A leucine on one of the target's helices lies in the middle of this binding site, where both helices of a 65-residue minibinder meet it. The target is a YraN family protein from Acidithiobacillales. All the structures and binding outcomes here come from computation, not measurement.

Target sequence: MIRLPWPSTQEKGRASEDLALHFLQSRGHHLVARNFRCRRGELDLITLEAATLVFVEVRYRSHAGFGGAALSVDPRKQAKLIQAARYFLHQHPEHQHRDCRFDIIAFDARRQPQWIQHAFEVSDT

Starting binder: SMTEKEKEFYIDLFFKKLKELHEELEEELKKAKSKKERKKIRKKYDKKLELLFQTIFGILAIANQ

A model of the two together, with the target as the first chain:
Amino acid sequence: MIRLPWPSTQEKGRASEDLALHFLQSRGHHLVARNFRCRRGELDLITLEAATLVFVEVRYRSHAGFGGAALSVDPRKQAKLIQAARYFLHQHPEHQHRDCRFDIIAFDARRQPQWIQHAFEVSDT
Amino acid sequence: SMTEKEKEFYIDLFFKKLKELHEELEEELKKAKSKKERKKIRKKYDKKLELLFQTIFGILAIANQ
């Protein structure tokens, strides 16, 4: 048996993004960008579902003693995600005409993964 | 290091095993006759699911080096 390393928090985050991307691709999404970072915030995954640009937040929780993970994004985090998305669109004119949405993919060791589409709205400019 | 095709294989296998474990859990819970039995079943599958996640995260940590 090959001994597997115990992954760090950063490695688990990247692995969760790998799982989420693979799942979205199996659902017909195409990758646009990954780990987009700017001064205003960060976006985990950016994909296309047909003509719609989808900003995806990926979460992993291994909370054996807790109930279900919260699947909402608090208002401060929402504001940062929206600002990052606006900055991304500003830099990518080819996507400025698209409808946009925010999705959450949450992995929890105690339950099936959850995909919440339209977790909140993004507004242009 | 690991190819994208090998990475895809392990991720596909992960999702297959994840689905199978949840189906087994549901079947065992249907057969349970008490709260005590259900709690024991849930603890058993919590451990199996945690190991599944640890395994795929370990594999992907190697793949992403």

That leucine is Leu19. Each trial swaps binder residues in the parent sequence, the best design so far, which changes only when a variant improves on it.

We begin with binder His22 to Phe, in the first helix. The histidine rests on target Arg111 and Gln112 and hydrogen-bonds to the Gln112 backbone. The variant is predicted to bind about equally, so the parent stays. Phenylalanine keeps the packing without the hydrogen bond, suggesting that the bond is dispensable.

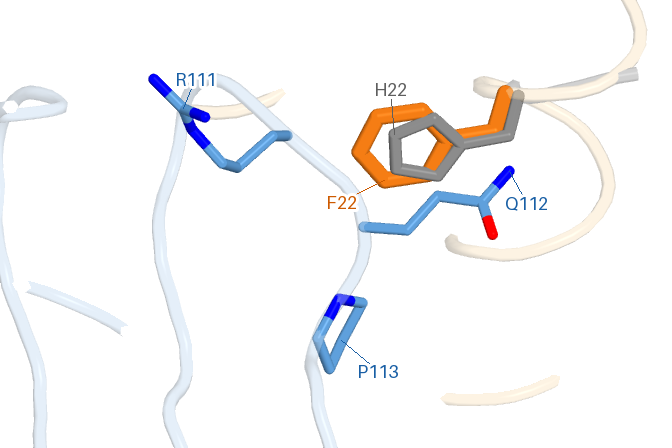
Binder His22 to Phe beside target Arg111, Gln112 and Pro113, with the old side chain gray, the new one orange and target residues blue. The close-ups each come from a single predicted structure, whose polar contacts are dashed; the text counts only contacts that most of the models share.

The second trial combines Lys7 to Leu, Phe14 to Arg and Ile62 to Phe. Lys7 forms a salt bridge with target Asp18, Phe14 covers Leu19, and Ile62 has no steady contact. The predicted outcome is a large loss of affinity, and no reliable pose emerges. Removing a charge pair and putting a charge against leucine are both plausible causes.

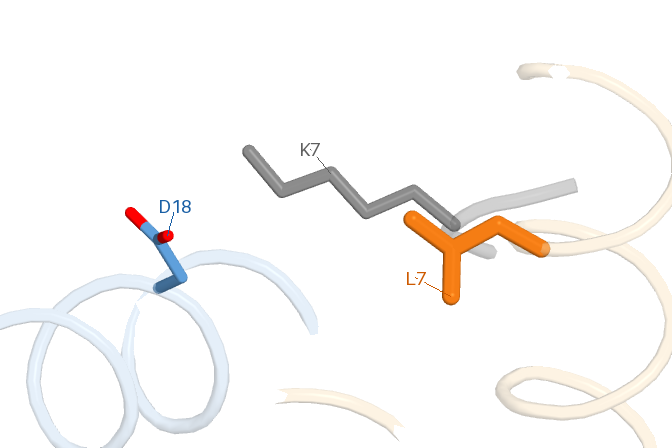
Binder Lys7 to Leu with target Asp18.

Next come Asp12 to Ser and Lys19 to Gln, both in the first helix. Asp12 hydrogen-bonds to target His22, while Lys19 has no lasting partner. With these swaps, the modelled binder holds more tightly, and both enter the parent sequence. Ser12 only grazes target His22 and Gln19 only brushes Gln112, so the contacts leave the gain unexplained.

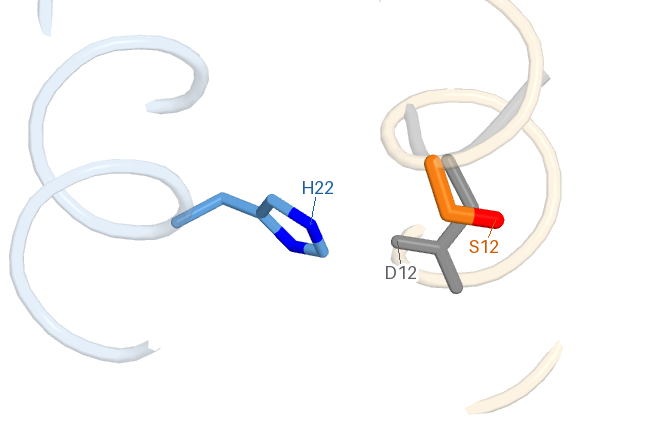
Binder Asp12 to Ser with target His22.

In the second helix, Leu49 to Gly removes a side chain that leans on target Arg110. The computed call is better, and Gly49 is carried forward. Glycine hardly reaches Ala109, but binder Glu50 now forms a salt bridge with Arg110. Clearing away the leucine may let those charges meet.

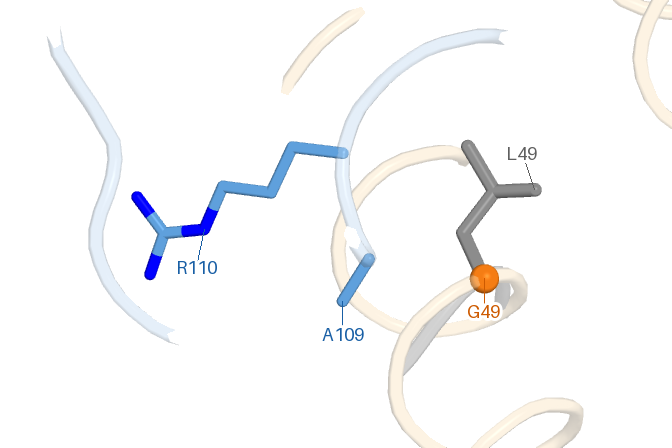
Binder Leu49 to Gly near target Ala109 and Arg110.

Ala61 to Lys lengthens a residue that sits against target Glu11. Swapped into the parent sequence, it impairs predicted binding. Lysine pairs with Glu11 and reaches Pro5 and Pro7, yet the Glu50 salt bridge disappears, as does binder Phe15's contact with target Phe23. A local gain may cost more by shifting the binder elsewhere.

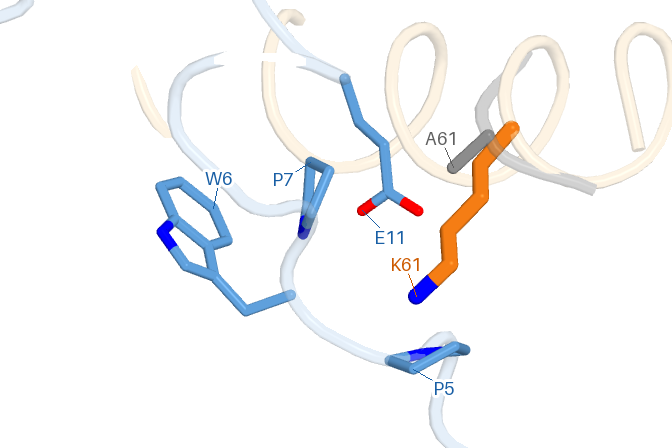
Binder Ala61 to Lys among target Pro5, Trp6, Pro7 and Glu11.

The sixth trial joins Glu50 to Lys, Thr55 to Asn and Phe57 to Met. Glu50 pairs with target Arg110, Thr55 skims Leu4, and Phe57 nestles among Pro7, Lys12, Ala15 and Tyr60. On this prediction, binding would be much weaker. No dependable pose results, perhaps because lysine repels Arg110 or because methionine cannot replace the ring.

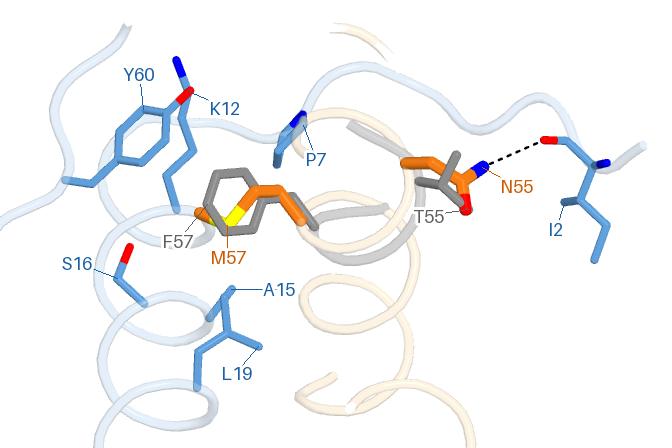
Binder Phe57 to Met and Thr55 to Asn, with target residues including Pro7, Lys12, Ala15 and Tyr60.

Now take Glu8 to Gln, His22 to Phe and Gly58 to Arg. Glu8 barely meets target His22, the binder's own His22 lies on Gln112, and Gly58 just brushes Leu4, Pro5 and Pro7. The variant is expected to bind better, and all three swaps join the parent sequence. Gln8 hydrogen-bonds to target His22, Phe22 spreads across Arg110, Arg111 and Gln112, and Arg58 lies against Trp6 and Pro7. Broader coverage may be the reason, but no single swap can claim the credit, and Phe22 alone was neutral earlier.

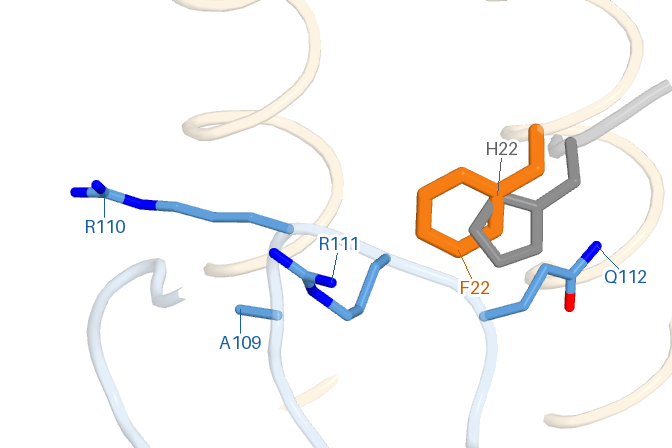
Binder His22 to Phe along target Ala109, Arg110, Arg111 and Gln112.

The eighth trial combines Gln8 to Glu, Phe14 to Leu and Glu50 to Leu. The outgoing residues touch target His22, Leu19 and Ala109, respectively. The prediction is a steep loss of affinity, with no trustworthy pose. Thinner cover over Leu19 could contribute, as could losing an acid near Arg110.

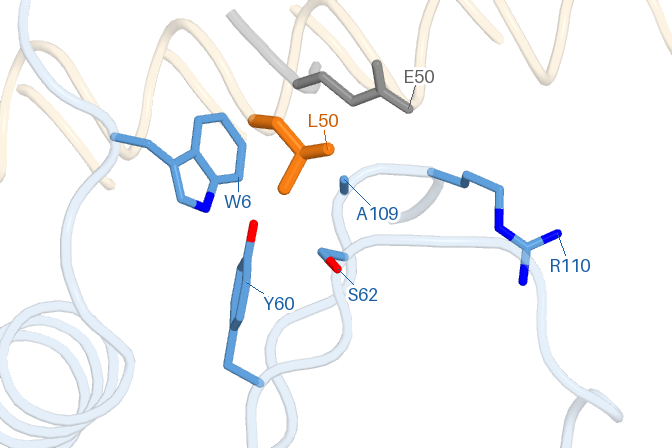
Binder Glu50 to Leu, with target Trp6, Tyr60, Ser62, Ala109 and Arg110.

Phe22 to Val replaces the ring lying along target Arg110, Arg111 and Gln112. With valine in place, the binder is predicted to hold more loosely. Only the Arg111 contact survives, so valine is probably too short to span this loop.

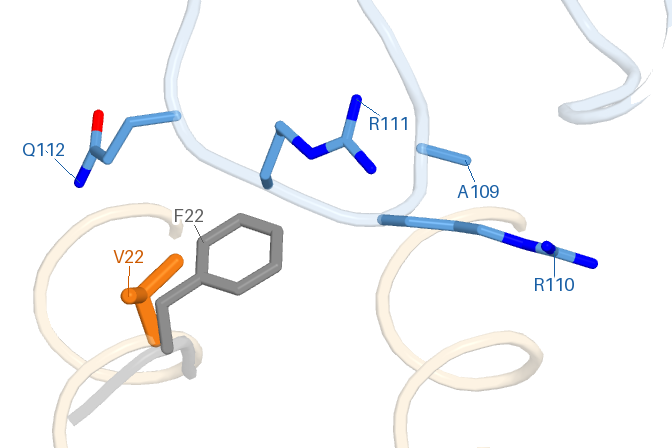
Binder Phe22 to Val beside target Arg110, Arg111 and Gln112.

Ile11 to Met and Leu60 to Phe alter both helices. Ile11 touches target Asp18, Leu19 and His22, while Leu60 touches Ala15 and Leu19. The computed verdict is far worse. Methionine keeps the same partners, but Phe60 trades Leu19 for Asp18, and binder Asn64 loses its hold on Arg14 and Asp18. The ring may be too bulky here, though its effect is not isolated.

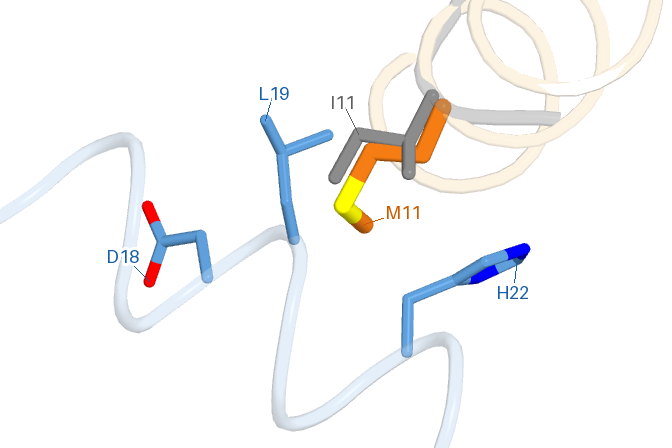
Binder Ile11 to Met against target Asp18, Leu19 and His22.

Ile11 to Ser puts a small polar group against that same helical patch. In the parent sequence, this swap weakens modelled binding. Serine hydrogen-bonds to target His22, replacing Gln8 in that role, but leaves Asp18 and Leu19. New polar contacts apparently do not repay the lost packing.

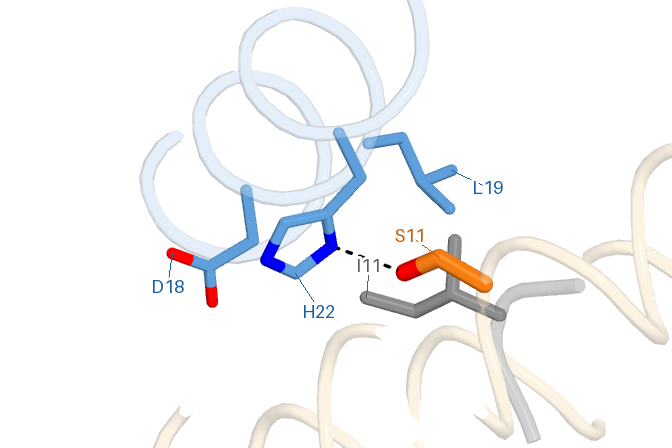
Binder Ile11 to Ser facing target Asp18, Leu19 and His22.

Leu18 to Val shortens the binder's contact with target Pro113. By prediction, binding would be no different, and the parent stands. Valine scarcely reaches the proline, and binder Asp46 loses its salt bridge to Arg110, while Phe15 gains Phe23. Either the lost contacts are modest or the gain offsets them.

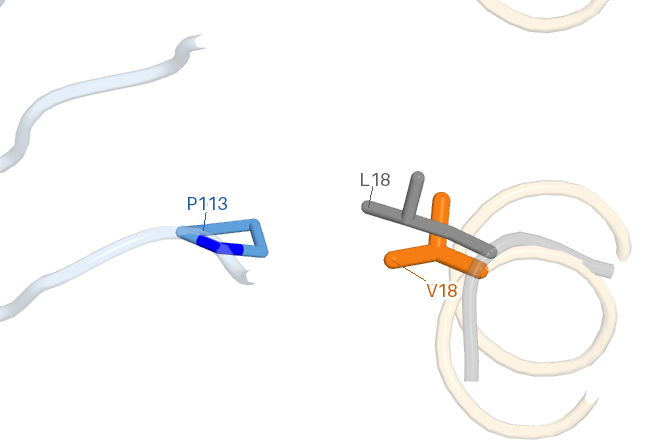
Binder Leu18 to Val near target Pro113.

The thirteenth trial pairs Gln8 to Arg with Leu60 to Phe. Gln8 hydrogen-bonds to target His22, and Leu60 covers Ala15 and Leu19. This variant is predicted to bind far worse. Arginine touches His22 without the hydrogen bond, while Phe60 again leaves Leu19 and Asn64 again loses its partners. The repetition casts suspicion on Phe60 without proving the case.

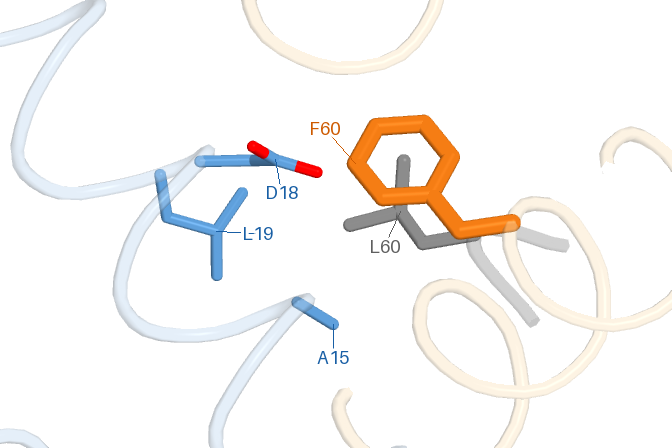
Binder Leu60 to Phe with target Ala15, Asp18 and Leu19.

Consider Ile11 to Phe with Phe53 to Tyr. Ile11 sits on the target helix at Leu19, and Phe53 meets Tyr60, Phe107, Asp108 and Ala109. The expected result is a large drop in affinity. Both replacements keep their partners, but binder Lys7 loses its salt bridge to Asp18. Crowding at position 11 or a poorly accommodated hydroxyl at 53 could be responsible.

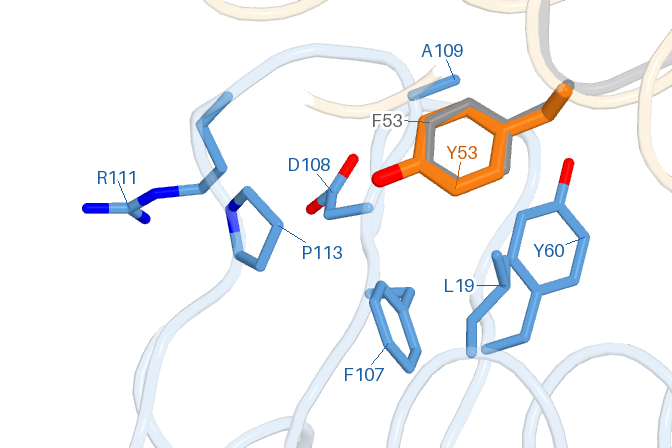
Binder Phe53 to Tyr among target residues including Tyr60, Phe107, Asp108 and Ala109.

Gln54 to Asp changes a second-helix residue resting on target Trp6. With aspartate there, the modelled binder holds much as before, so Gln54 remains. The Trp6 contact persists, which suggests that it does not require the amide.

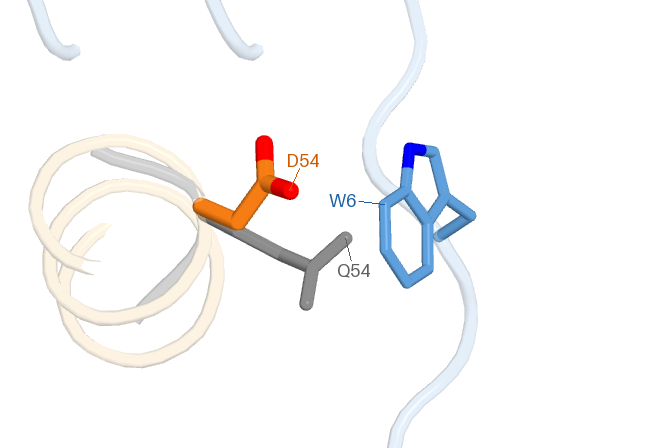
Binder Gln54 to Asp beside target Trp6.

Ile11 to Ala trims the side chain spanning target Asp18, Leu19 and His22. The predicted call is much worse. Alanine reaches only His22, and Gln8 loses its hydrogen bond. Like serine, it probably leaves the patch underfilled, and it has no hydroxyl to soften the loss.

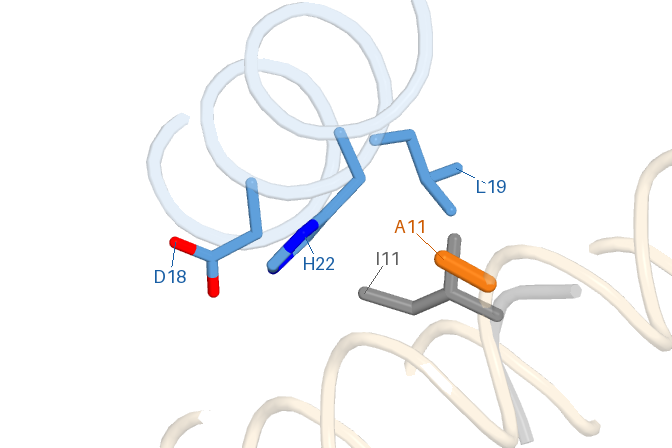
Binder Ile11 to Ala opposite target Asp18, Leu19 and His22.

Phe14 to Tyr and Phe53 to Ile change the ring on target Leu19 and the ring on Tyr60, Phe107, Asp108 and Ala109. Together they sharply impair computed binding. Tyr14 keeps Leu19, but Ile53 loses Phe107 and Asp108, and binder Leu18 leaves Pro113. Isoleucine may fill the site poorly, although the new hydroxyl could also matter.

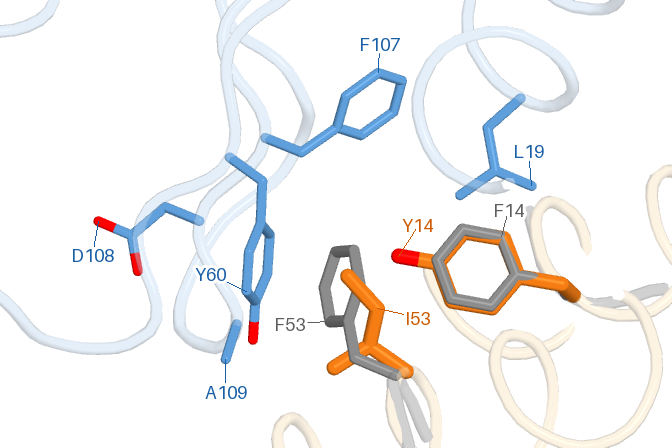
Binder Phe53 to Ile and Phe14 to Tyr, with target Leu19, Tyr60, Phe107, Asp108 and Ala109.

At the binder's C-terminus we have Asn64 to Lys and Gln65 to Glu. Asn64 lies against target Arg14 and hydrogen-bonds to Asp18, while Gln65 has no steady partner. On this prediction, binding would be weaker. Lys64 gives up the hydrogen bond and brings a positive charge near Arg14, a likely penalty, while Glu65 stays unengaged.

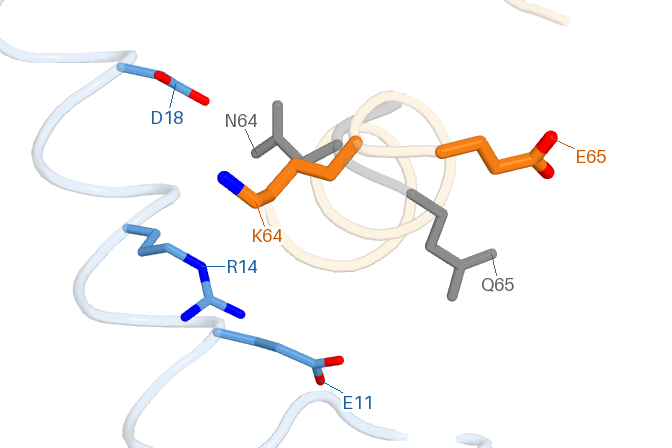
Binder Asn64 to Lys and Gln65 to Glu near target Glu11, Arg14 and Asp18.

The best design overall comes from the seventh trial and carries Gln8, Ser12, Gln19, Phe22, Gly49 and Arg58. It is predicted to bind far better than the starting binder, with a confidently modelled interface.

Final binder: SMTEKEKQFYISLFFKKLQELFEELEEELKKAKSKKERKKIRKKYDKKGELLFQTIFRILAIANQ

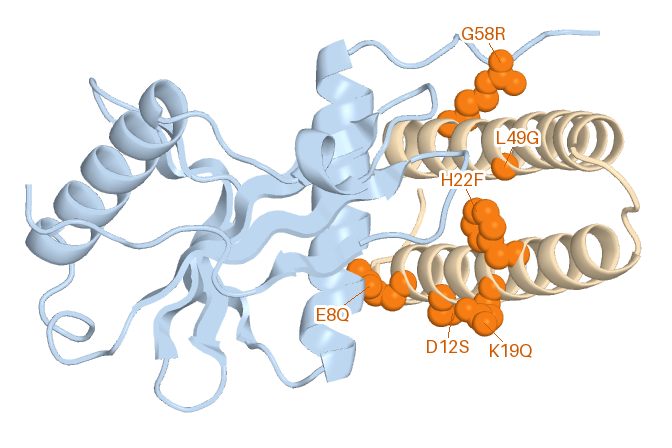
The final complex, with the target pale blue, the binder pale orange and side chains that differ from the start as orange spheres.

What does this target want? The predictions favor hydrophobic cover over target Leu19, supplied by binder Ile11, Phe14, Phe15, Ile56 and Leu60. They also favor keeping Phe53 against Tyr60 and Phe107, and Phe57 against Lys12, Ala15 and Tyr60, though those rings were changed only alongside other swaps. Position 22 suits a ring that spans the Arg111 loop, and position 49 does better with glycine than leucine.

Around this core, the favored design places Lys7 and Asn64 at target Asp18, Gln8 at His22, Asp46 at Arg110, and Arg58 on Trp6 and Pro7. Binder positions 18 and 54 tolerate the swaps tried. The predictions argue against small residues at 11, valine at 22 and lysine at 61. More tentatively, they discourage phenylalanine at 60 and added positive charge facing target Arg14 or Arg110.